Mutating an antibody Fv against a Holophagaceae mRNA interferase

The starting design is an antibody Fv modelled against an mRNA interferase from Holophagaceae. All structures and outcomes here are model predictions, and none comes from an experiment.

Target: MTSDFQKCSRGEIWLLDWNPRRGSEQGGFRPGLIIQSDLGNHAEGARTTVVVPLTTQGRAYAFYVPIPKGKENGLPADSWANATQIFTVDKSRLTKRLGKATPVQMKALAEALSAVLDF

Starting design: VH: EVQLQQSGPGLVKPSQTLSLTCAISGDSNTGAIILYNWIRQSPSRGLEWLGRTFAYNSDNNDYAVSVKSRITINPDTSKNQFSLQLNSVTPEDTAVYYCARLAISYGPNDSFIGFDVWGQGTMVTVSS VL: QAVVTQPASVSGSPGQSITISCTGTSSDGGRFNYVSWYQQHPGKAPKLIIYEDSKRPSGISYRFSGSKSGNTASLTISGLQAEDEANYYCSSFTTLTSFGGGTKVTVL

Predicted starting complex, target first:
């Protein structure tokens, strides 16, 4: 019974398994931030979404967007969304919803993603 | 230094509810995701994971299939505690019950996942 | 929920090396990951000795080593000592947690 498991929305932060990974890709169990639009997330039969990983150190790096810890996002530490590592994942990788990023944080992330992708 | 201290009755009659509490002390705000678990160990079996709670949302708990219909785990953040309730117990539920902390950390070059802190254990006998 | 299998017992003489295997079934779909090992002496709670297949927590002897290949993880105890006589449990983590049935290590 994973159908409720498939209900995810843009801006949500989920704990997921990032392995297997290669090289410098972020790996392990770590939070990820959903960046796919809800038109895609909620499409009938959609089995994938698009995420960026979070990490606890990113202050000095370009395109790392701060997500300070807070009750609404469920993070235990100040974190950064790594906009340079964009992944399509099967929704079965999503294990636990931690919370949600703020609209201001999502706007900052959209700007970082646009720059990374040269839009 | 985090410690887990268990409390609760050691004898429960069949068909009643087993209730245990785990008190958390020495809170470490280490930046890890912390999940609190109940694990039991019967004389004829090894360790059996029962379930886990997420500190702020008991509606998002994970439970083992074998007990899912009978188990509830509730956090109480105001008391730094979490509890186990197992309904409709039978003698097969006789075991040593442990609470345990699962820690998950997500640094850029380092990660951790494991049960790093365990309670002392509570022997629970289900007998008429 | 995954099924994890261990031998019931392993024995060795002081100073030898022993290895305990831990195998995840195909029902876990190749997601036998993040293997941890726990040591339990009689009357005590389990103690974490290996996490993420091969990493040792601080304070755990270098005599304990872990490895993983495919769906099989291994714990090796080198330089076997009397205090290593205990039960050893492996576990994996995905959405749920599963423990193996445990392995009694006997020091001859």
């Amino acid at each position: 019974m994973t159908s409720d498991f498939q209900k995810c929305s843009r801006g949500e932060i989920w704990l997921l398994d990032w392995n297997p990974r290669r090289g410098s890709e972020q790996g392990g169990f770590r939070p990820g931030l959903i960046i796919q639009s809800d038109l895609g997330n909620h499409a009938e039969g959609a089995r994938t979404t698009v995420v960026v990983p979070l990490t606890t150190q990113g202050r000095a790096y370009a395109f790392y967007v701060p997500i300070p810890k807070g009750k609404e996002n469920g993070l235990p530490a100040d974190s950064w969304a790594n906009a340079t590592q964009i992944f399509t994942v099967d929704k079965s990788r999503l294990t636990k919803r931690l919370g949600k990023a703020t609209p201001v944080q999502m706007k900052a992330l959209a700007e970082a993603l646009s720059a990374v992708l040269d839009f | 230094e985090v410690q887990l201290q268990q409390s609760g009755p050691g004898l429960v009659k069949p068909s009643q509810t087993l209730s245990l509490t785990c008190a958390i002390s020495g809170d470490s705000n280490t930046g890890a995701i912390i999940l609190y678990n109940w694990i039991r160990q019967s004389p004829s079996r090894g360790l059996e994971w029962l379930g886990r709670t997420f500190a702020y949302n008991s509606d998002n708990n994970d439970y083992a299939v074998s007990v899912k219909s009978r188990i509830t785990i509730n956090p109480d953040t105001s008391k730094n505690q979490f509890s186990l309730q197992l309904n409709s117990v039978t003698p097969e539920d006789t075991a040593v019950y442990y609470c345990a902390r699962l820690a998950i950390s997500y640094g850029p070059n380092d990660s951790f996942i494991g049960f790093d802190v365990w309670g002392q254990g509570t022997m629970v006998t289900v007998s008429s | 929920q995954a099924v994890v299998t261990q031998p019931a017992s392993v024995s060795g003489s002081p100073g030898q090396s022993i290895t305990i295997s831990c195998t995840g079934t195909s029902s876990d779909g190749g997601r036998f990951n993040y293997v941890s090992w726990y040591q339990q002496h009689p009357g005590k709670a389990p103690k974490l000795i290996i996490y993420e297949d091969s990493k040792r927590p601080s304070g755990i002897s270098y005599r304990f080593s872990g490895s993983k290949s495919g769906n099989t993880a291994s714990l090796t105890i080198s330089g076997l000592q009397a205090e290593d006589e205990a039960n050893y449990y492996c576990s994996s983590f995905t959405t749920l947690t599963s423990f193996g049935g445990g392995t009694k290590v006997t020091v001859l």

Binder residues carry H: or L: for the heavy or light chain, and target residues have no prefix. Numbering is sequential along each chain and follows no antibody scheme.

The Fv lies across several target strands and nearby loops. In CDR-H3, H:Y106 nestles among R30, P31, L54, T55, T56 and P76 and hydrogen-bonds to S79, while its backbone and that of H:G107 bond to R30. H:I33 also rests on P31 and P76. The ring of F29 is surrounded by H:I104, H:I113, L:F93 and L:Y34, which also hydrogen-bonds to D17 and N19. On another strand, K96 meets H:F54 and H:N60 of CDR-H2 and forms a salt bridge with framework residue H:D62. Each mutant is built on the best design so far, the incumbent, and compared with it.

1. H:F54->Y/H:N60->G/H:Y106->F is predicted to weaken binding greatly. The mutations add a hydroxyl beside K96 and L98, remove a side chain lying against K96, and delete the hydroxyl that bonds to S79. Any of these could matter, but the model cannot place the mutant reliably, so its new contacts are unknown.

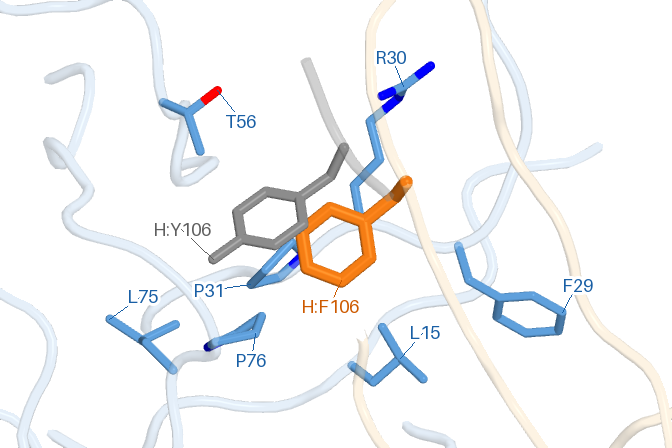
H:Y106->F, with the old side chain in gray, the new one in orange, and target residues including R30, P31 and P76 in blue. These views use one predicted model apiece and draw its polar contacts as dashes; the text goes by what most predictions agree on, which may be fewer bonds.

2. H:S105->T/H:G107->T/H:I113->K leaves predicted affinity about the same, and the starting design stays. Within CDR-H3, H:T105 still only grazes F29, while H:T107 keeps the backbone bond to R30 and adds contact with Q57. H:K113 gives up the isoleucine's packing on F29. Small gains, including a backbone bond from H:Y106 to T55, may offset that loss.

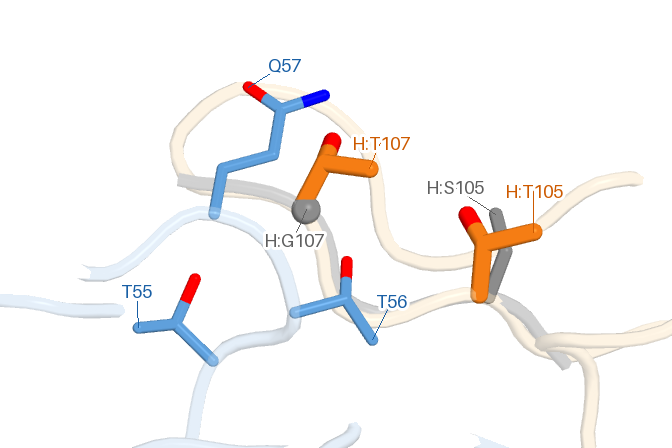
H:G107->T and H:S105->T, shown with T55, T56 and Q57.

3. With H:N60->W/H:Y106->D/H:P108->R, predicted affinity decreases sharply. No trustworthy pose emerges. A short, charged aspartate seems ill suited to replace a ring lying against P31 and P76, though tryptophan's bulk near K96 or the loss of the proline beside Q57 could also contribute.

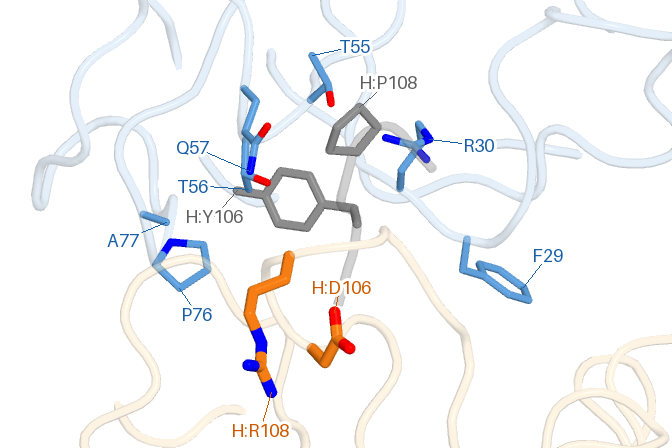
H:Y106->D and H:P108->R laid onto the earlier design's pose, near R30, T56, Q57 and P76.

4. H:I33->P/H:F54->L/L:F93->Y is expected to be a weaker binder. The Fv shifts, with H:P33 in CDR-H1 meeting T56 and A77 instead of P31 and P76, and H:L54 leaving K96 and L98. L:Y93 retains F29 and reaches P76, while the H:Y106 backbone bond moves from R30 to T56. The new arrangement apparently does not repay the packing it gives up.

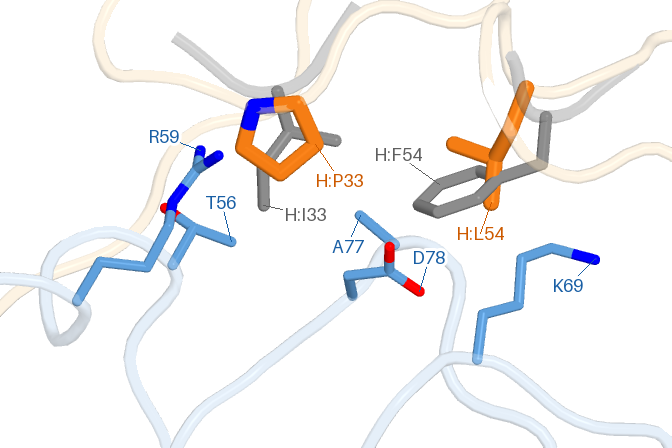
H:I33->P and H:F54->L near T56, A77 and D78, with the old binder laid onto the new pose.

5. H:A32->Q/H:A55->P/L:G29->H is predicted to strengthen binding and becomes the incumbent. Direct contacts explain little: H:Q32 brushes P76 as the alanine did, H:P55 has no lasting partner, and L:H29 just reaches Q6. The pose changes, however, taking H:I33 from P31 to L98 and H:F54 from K96 to G74, while H:N60 trades packing on K96 for a hydrogen bond. Adding a proline and replacing a glycine both restrict the backbone, so the benefit may come from loop shape.

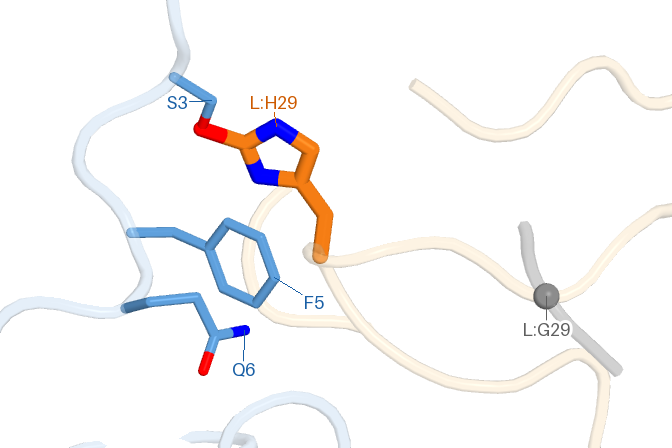
L:G29->H beside S3, F5 and Q6, with the old binder laid onto the new pose.

6. H:Y106->L/H:S111->Y/L:H29->V is far less likely to bind, by the model, which finds no dependable placement for it. In the incumbent, H:Y106 lies on P31 and P76. Leucine is hydrophobic but lacks the flat aromatic face that suits proline rings. That is one plausible cause, alongside the extra bulk at H:111, which had no steady contact, and the loss of the histidine near Q6.

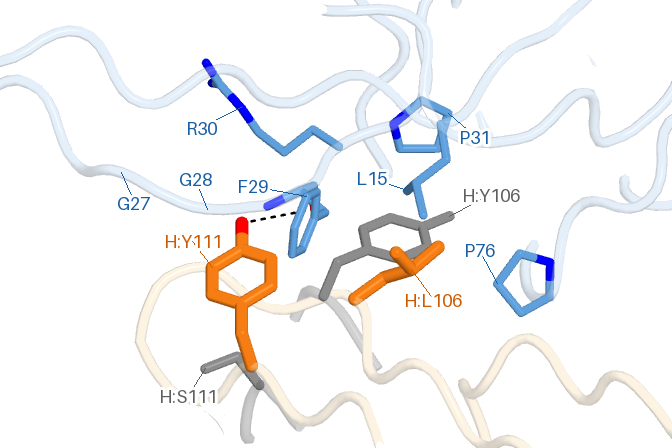
H:Y106->L and H:S111->Y, shown with G28, F29, R30, P31 and P76.

7. H:Y106->R/L:R31->G is expected to hurt badly. Without a reliable new pose, only the old contacts offer clues. A flexible, charged side chain replaces the ring against P31 and P76. Meanwhile CDR-L1 loses its salt bridge to D17 and its packing on D17 and R93, although it also sheds a positive charge close to R93.

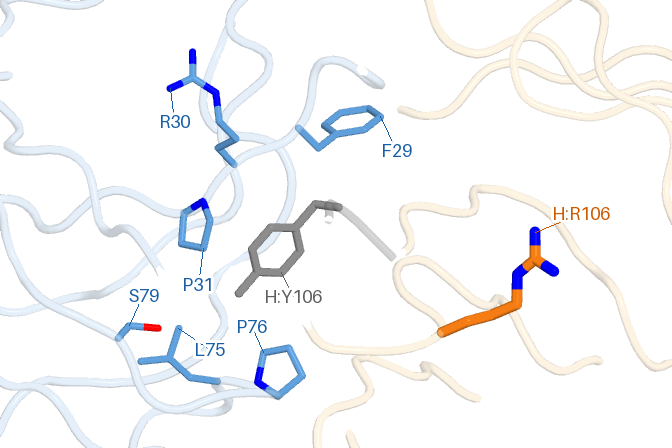
H:Y106->R laid onto the earlier design's pose, among R30, P31, P76 and S79.

8. For H:Y56->N/H:I104->Y/L:H29->V, predicted affinity decreases steeply. H:N56 exchanges the tyrosine's packing on K71 for a bond to the L75 backbone, H:Y104 loses L15 and only skims F29, and L:V29 drops the touch on Q6. As the Fv moves, H:Y106 gains contacts along L54 to T56, but H:I33, H:F54 and H:N60 lose interactions with L98, G74 and K96, respectively. Those scattered losses seem to outweigh the local gain.

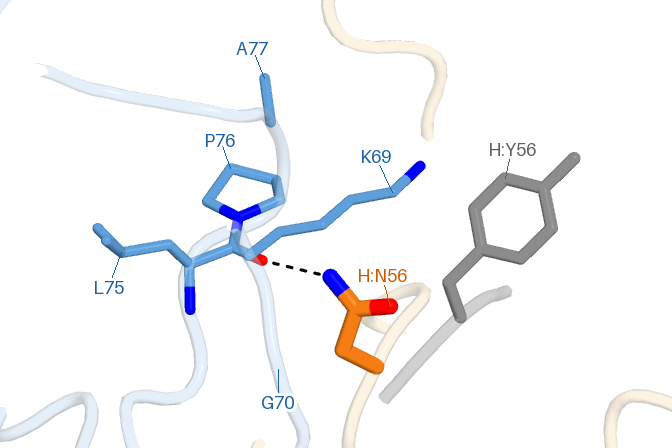
H:Y56->N near L75, P76 and A77, with the old binder laid onto the new pose.

9. H:Y106->W/L:G30->S is predicted to weaken binding. Tryptophan keeps P31 and P76 and adds R30, L54 and T56, while L:S30 loses only a faint touch on S92, so the contacts do not account for the result. The larger ring may fit less comfortably, or CDR-L1 may need the flexibility of this glycine.

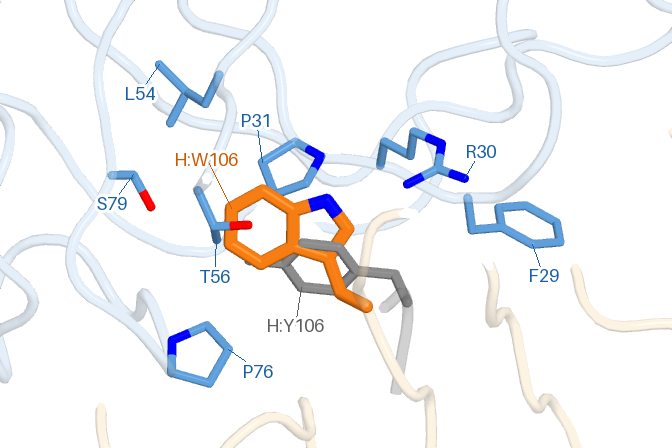
H:Y106->W among R30, P31, L54, T56 and P76.

10. H:Q32->H/L:H29->V makes the Fv less likely to bind, by the model. H:H32 grazes P76 just as glutamine did, and L:V29 no longer reaches Q6. The pose shifts, with H:I33 returning from L98 to P31 and H:N60 losing a hydrogen bond to K96 and its packing on R97. This partly undoes the changes in mutant 5, suggesting that these peripheral positions influence how the whole Fv sits.

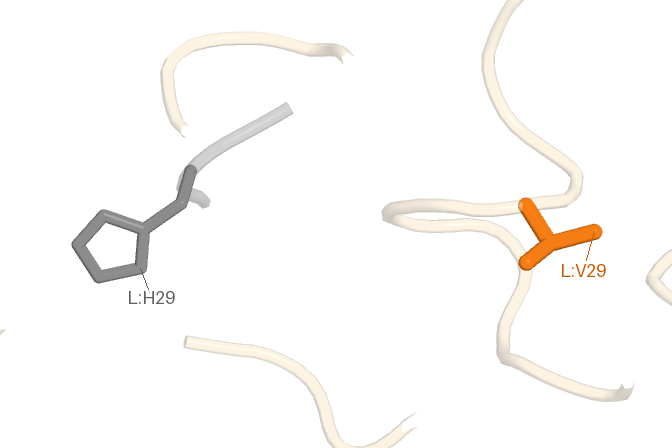
L:H29->V with the old binder laid onto the new pose and no target residue near enough to draw.

11. With H:F54->L/H:F112->Y/L:T94->S, predicted affinity increases, and all three mutations carry forward. H:L54 keeps L98 but releases G74, H:Y112 has no steady contact, and L:S94 stays at the fringe of T95. H:R52 now leans on K96, while H:N60 loses hydrogen bonds to K96 and the R97 backbone. No contact clearly explains the gain. The same leucine appeared in mutant 4, where the pose and accompanying mutations differed and it missed L98.

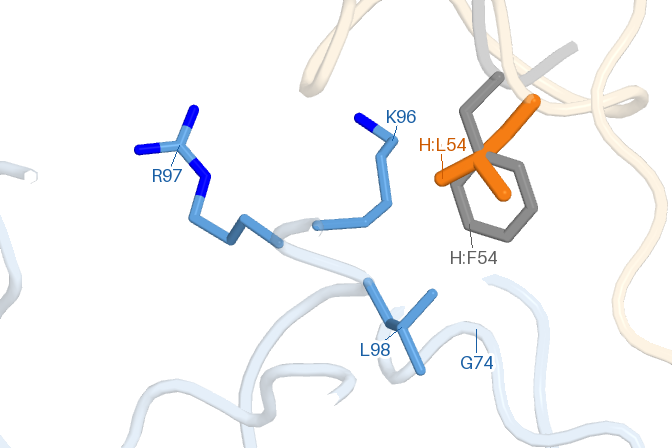
H:F54->L, shown with G74, K96, R97 and L98.

12. H:Y106->A/L:N33->Y/L:S94->T is expected to be a much weaker binder. Alanine barely reaches the surface where tyrosine covered R30, P31 and P76. L:Y33 gains packing on D17 and N19, L:T94 loses its light touch on T95, and H:R52 leaves K96. The missing aromatic ring is the likeliest cause, though it is not tested alone.

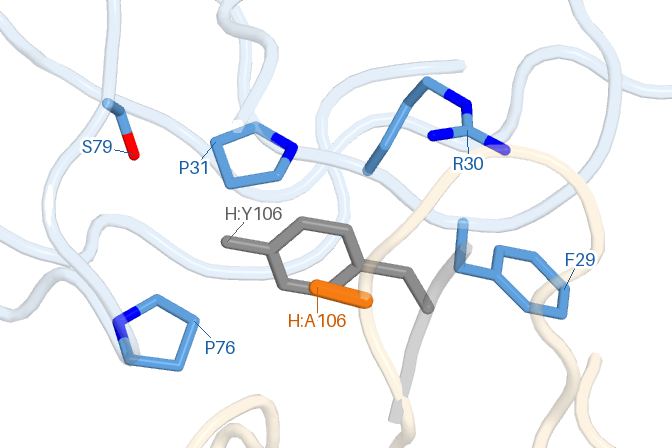
H:Y106->A beside F29, R30, P31, P76 and S79.

13. L:N33->D/L:Y34->W is expected to hurt. In CDR-L1, aspartate puts a negative charge close to D17, where repulsion is likely. L:W34 keeps F29, picks up G28 and hydrogen-bonds to D17, but gives up the tyrosine's bond and packing with N19. Either mutation could be responsible.

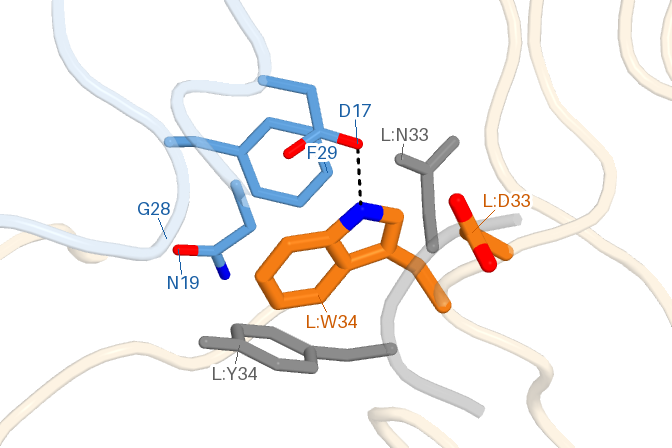
L:Y34->W and L:N33->D with D17, N19, G28 and F29.

14. L:R31->L/L:F32->Y/L:F93->P brings a large decrease in predicted affinity. Leucine can make neither the arginine's salt bridge to D17 nor its bond to the S92 backbone, and it finds no other partner. In CDR-L3, proline keeps only a trace of contact with F29, where phenylalanine covered both F29 and T95. The light touch of L:Y32 on N19 probably does little to compensate.

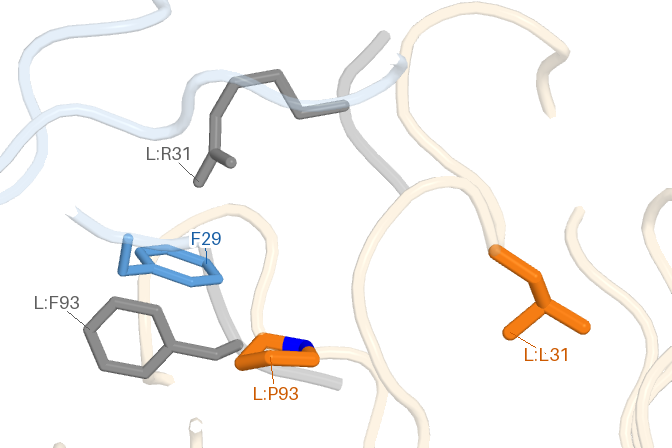
L:R31->L and L:F93->P shown with F29, the old binder laid onto the new pose.

15. H:I104->L/L:F93->Y is predicted to weaken binding. H:L104 still meets L15, but L:Y93 loses T95 while keeping F29, and H:I113 comes off F29. Elsewhere H:Y106 gains T56 and a bond to S79, and H:D110 forms a salt bridge with R30, so the contacts give a mixed picture. Mutant 4 also carried L:Y93, which hints that a hydroxyl is unwelcome in this largely nonpolar spot.

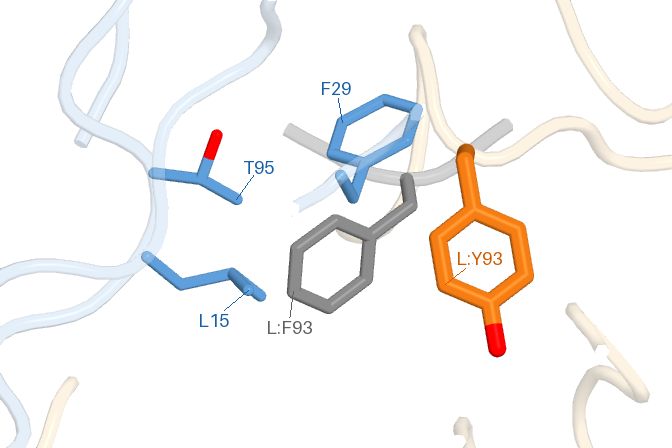
L:F93->Y beside L15, F29 and T95.

16. H:S111->T/H:I113->F is expected to be a stronger binder and replaces the incumbent. Neither new side chain holds a steady target contact, although serine had brushed F29 and isoleucine had rested on it. Instead H:Y106 gains packing on T56 and a hydrogen bond to S79, and L:D28 meets F5. The effect looks indirect, perhaps because the bulkier residues support CDR-H3 in a shape that seats the tyrosine better.

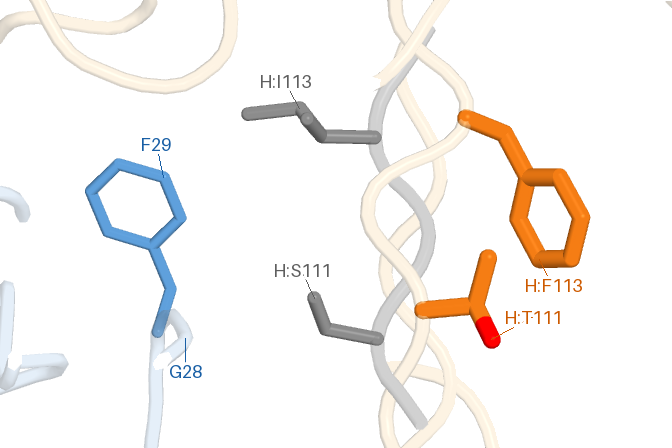
H:I113->F and H:S111->T, shown with G28 and F29.

Mutant 16 is the best design overall, with predicted affinity far above that of the start. It carries H:A32->Q/H:A55->P/L:G29->H from mutant 5, H:F54->L/H:F112->Y/L:T94->S from mutant 11, and its own H:S111->T/H:I113->F.

Final design: VH: EVQLQQSGPGLVKPSQTLSLTCAISGDSNTGQIILYNWIRQSPSRGLEWLGRTLPYNSDNNDYAVSVKSRITINPDTSKNQFSLQLNSVTPEDTAVYYCARLAISYGPNDTYFGFDVWGQGTMVTVSS VL: QAVVTQPASVSGSPGQSITISCTGTSSDHGRFNYVSWYQQHPGKAPKLIIYEDSKRPSGISYRFSGSKSGNTASLTISGLQAEDEANYYCSSFSTLTSFGGGTKVTVL

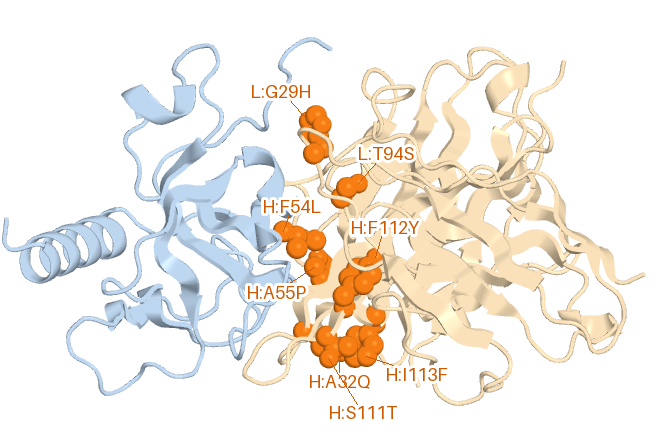
The whole final complex, with the target in pale blue, the binder in pale orange and side chains that differ from the start as orange spheres.

For this target, the predictions favor a tyrosine at H:106, with its ring against P31 and P76 and its hydroxyl within reach of S79. They also favor aromatic cover for F29, supplied in the final design by L:Y34, L:F93 and H:Y112. The polar patch at D17, N19 and S92 suits hydrogen-bond donors and a positive charge, here L:R31, L:N33 and L:Y34. Along K96 to L98, the preferred arrangement has aliphatic H:I33 and H:L54 on L98, hydrogen bonds from H:N60, and acidic H:D62 paired with K96.

The predictions argue against replacing H:Y106, even with another aromatic, and against an acid next to D17, the removal of L:R31, valine at L:29, or tyrosine or proline at L:93. Because the mutations came in groups, each of these warnings is an inference. The predicted gains come from keeping the main contact residues and adjusting the loops around them, often at positions that hardly meet the target.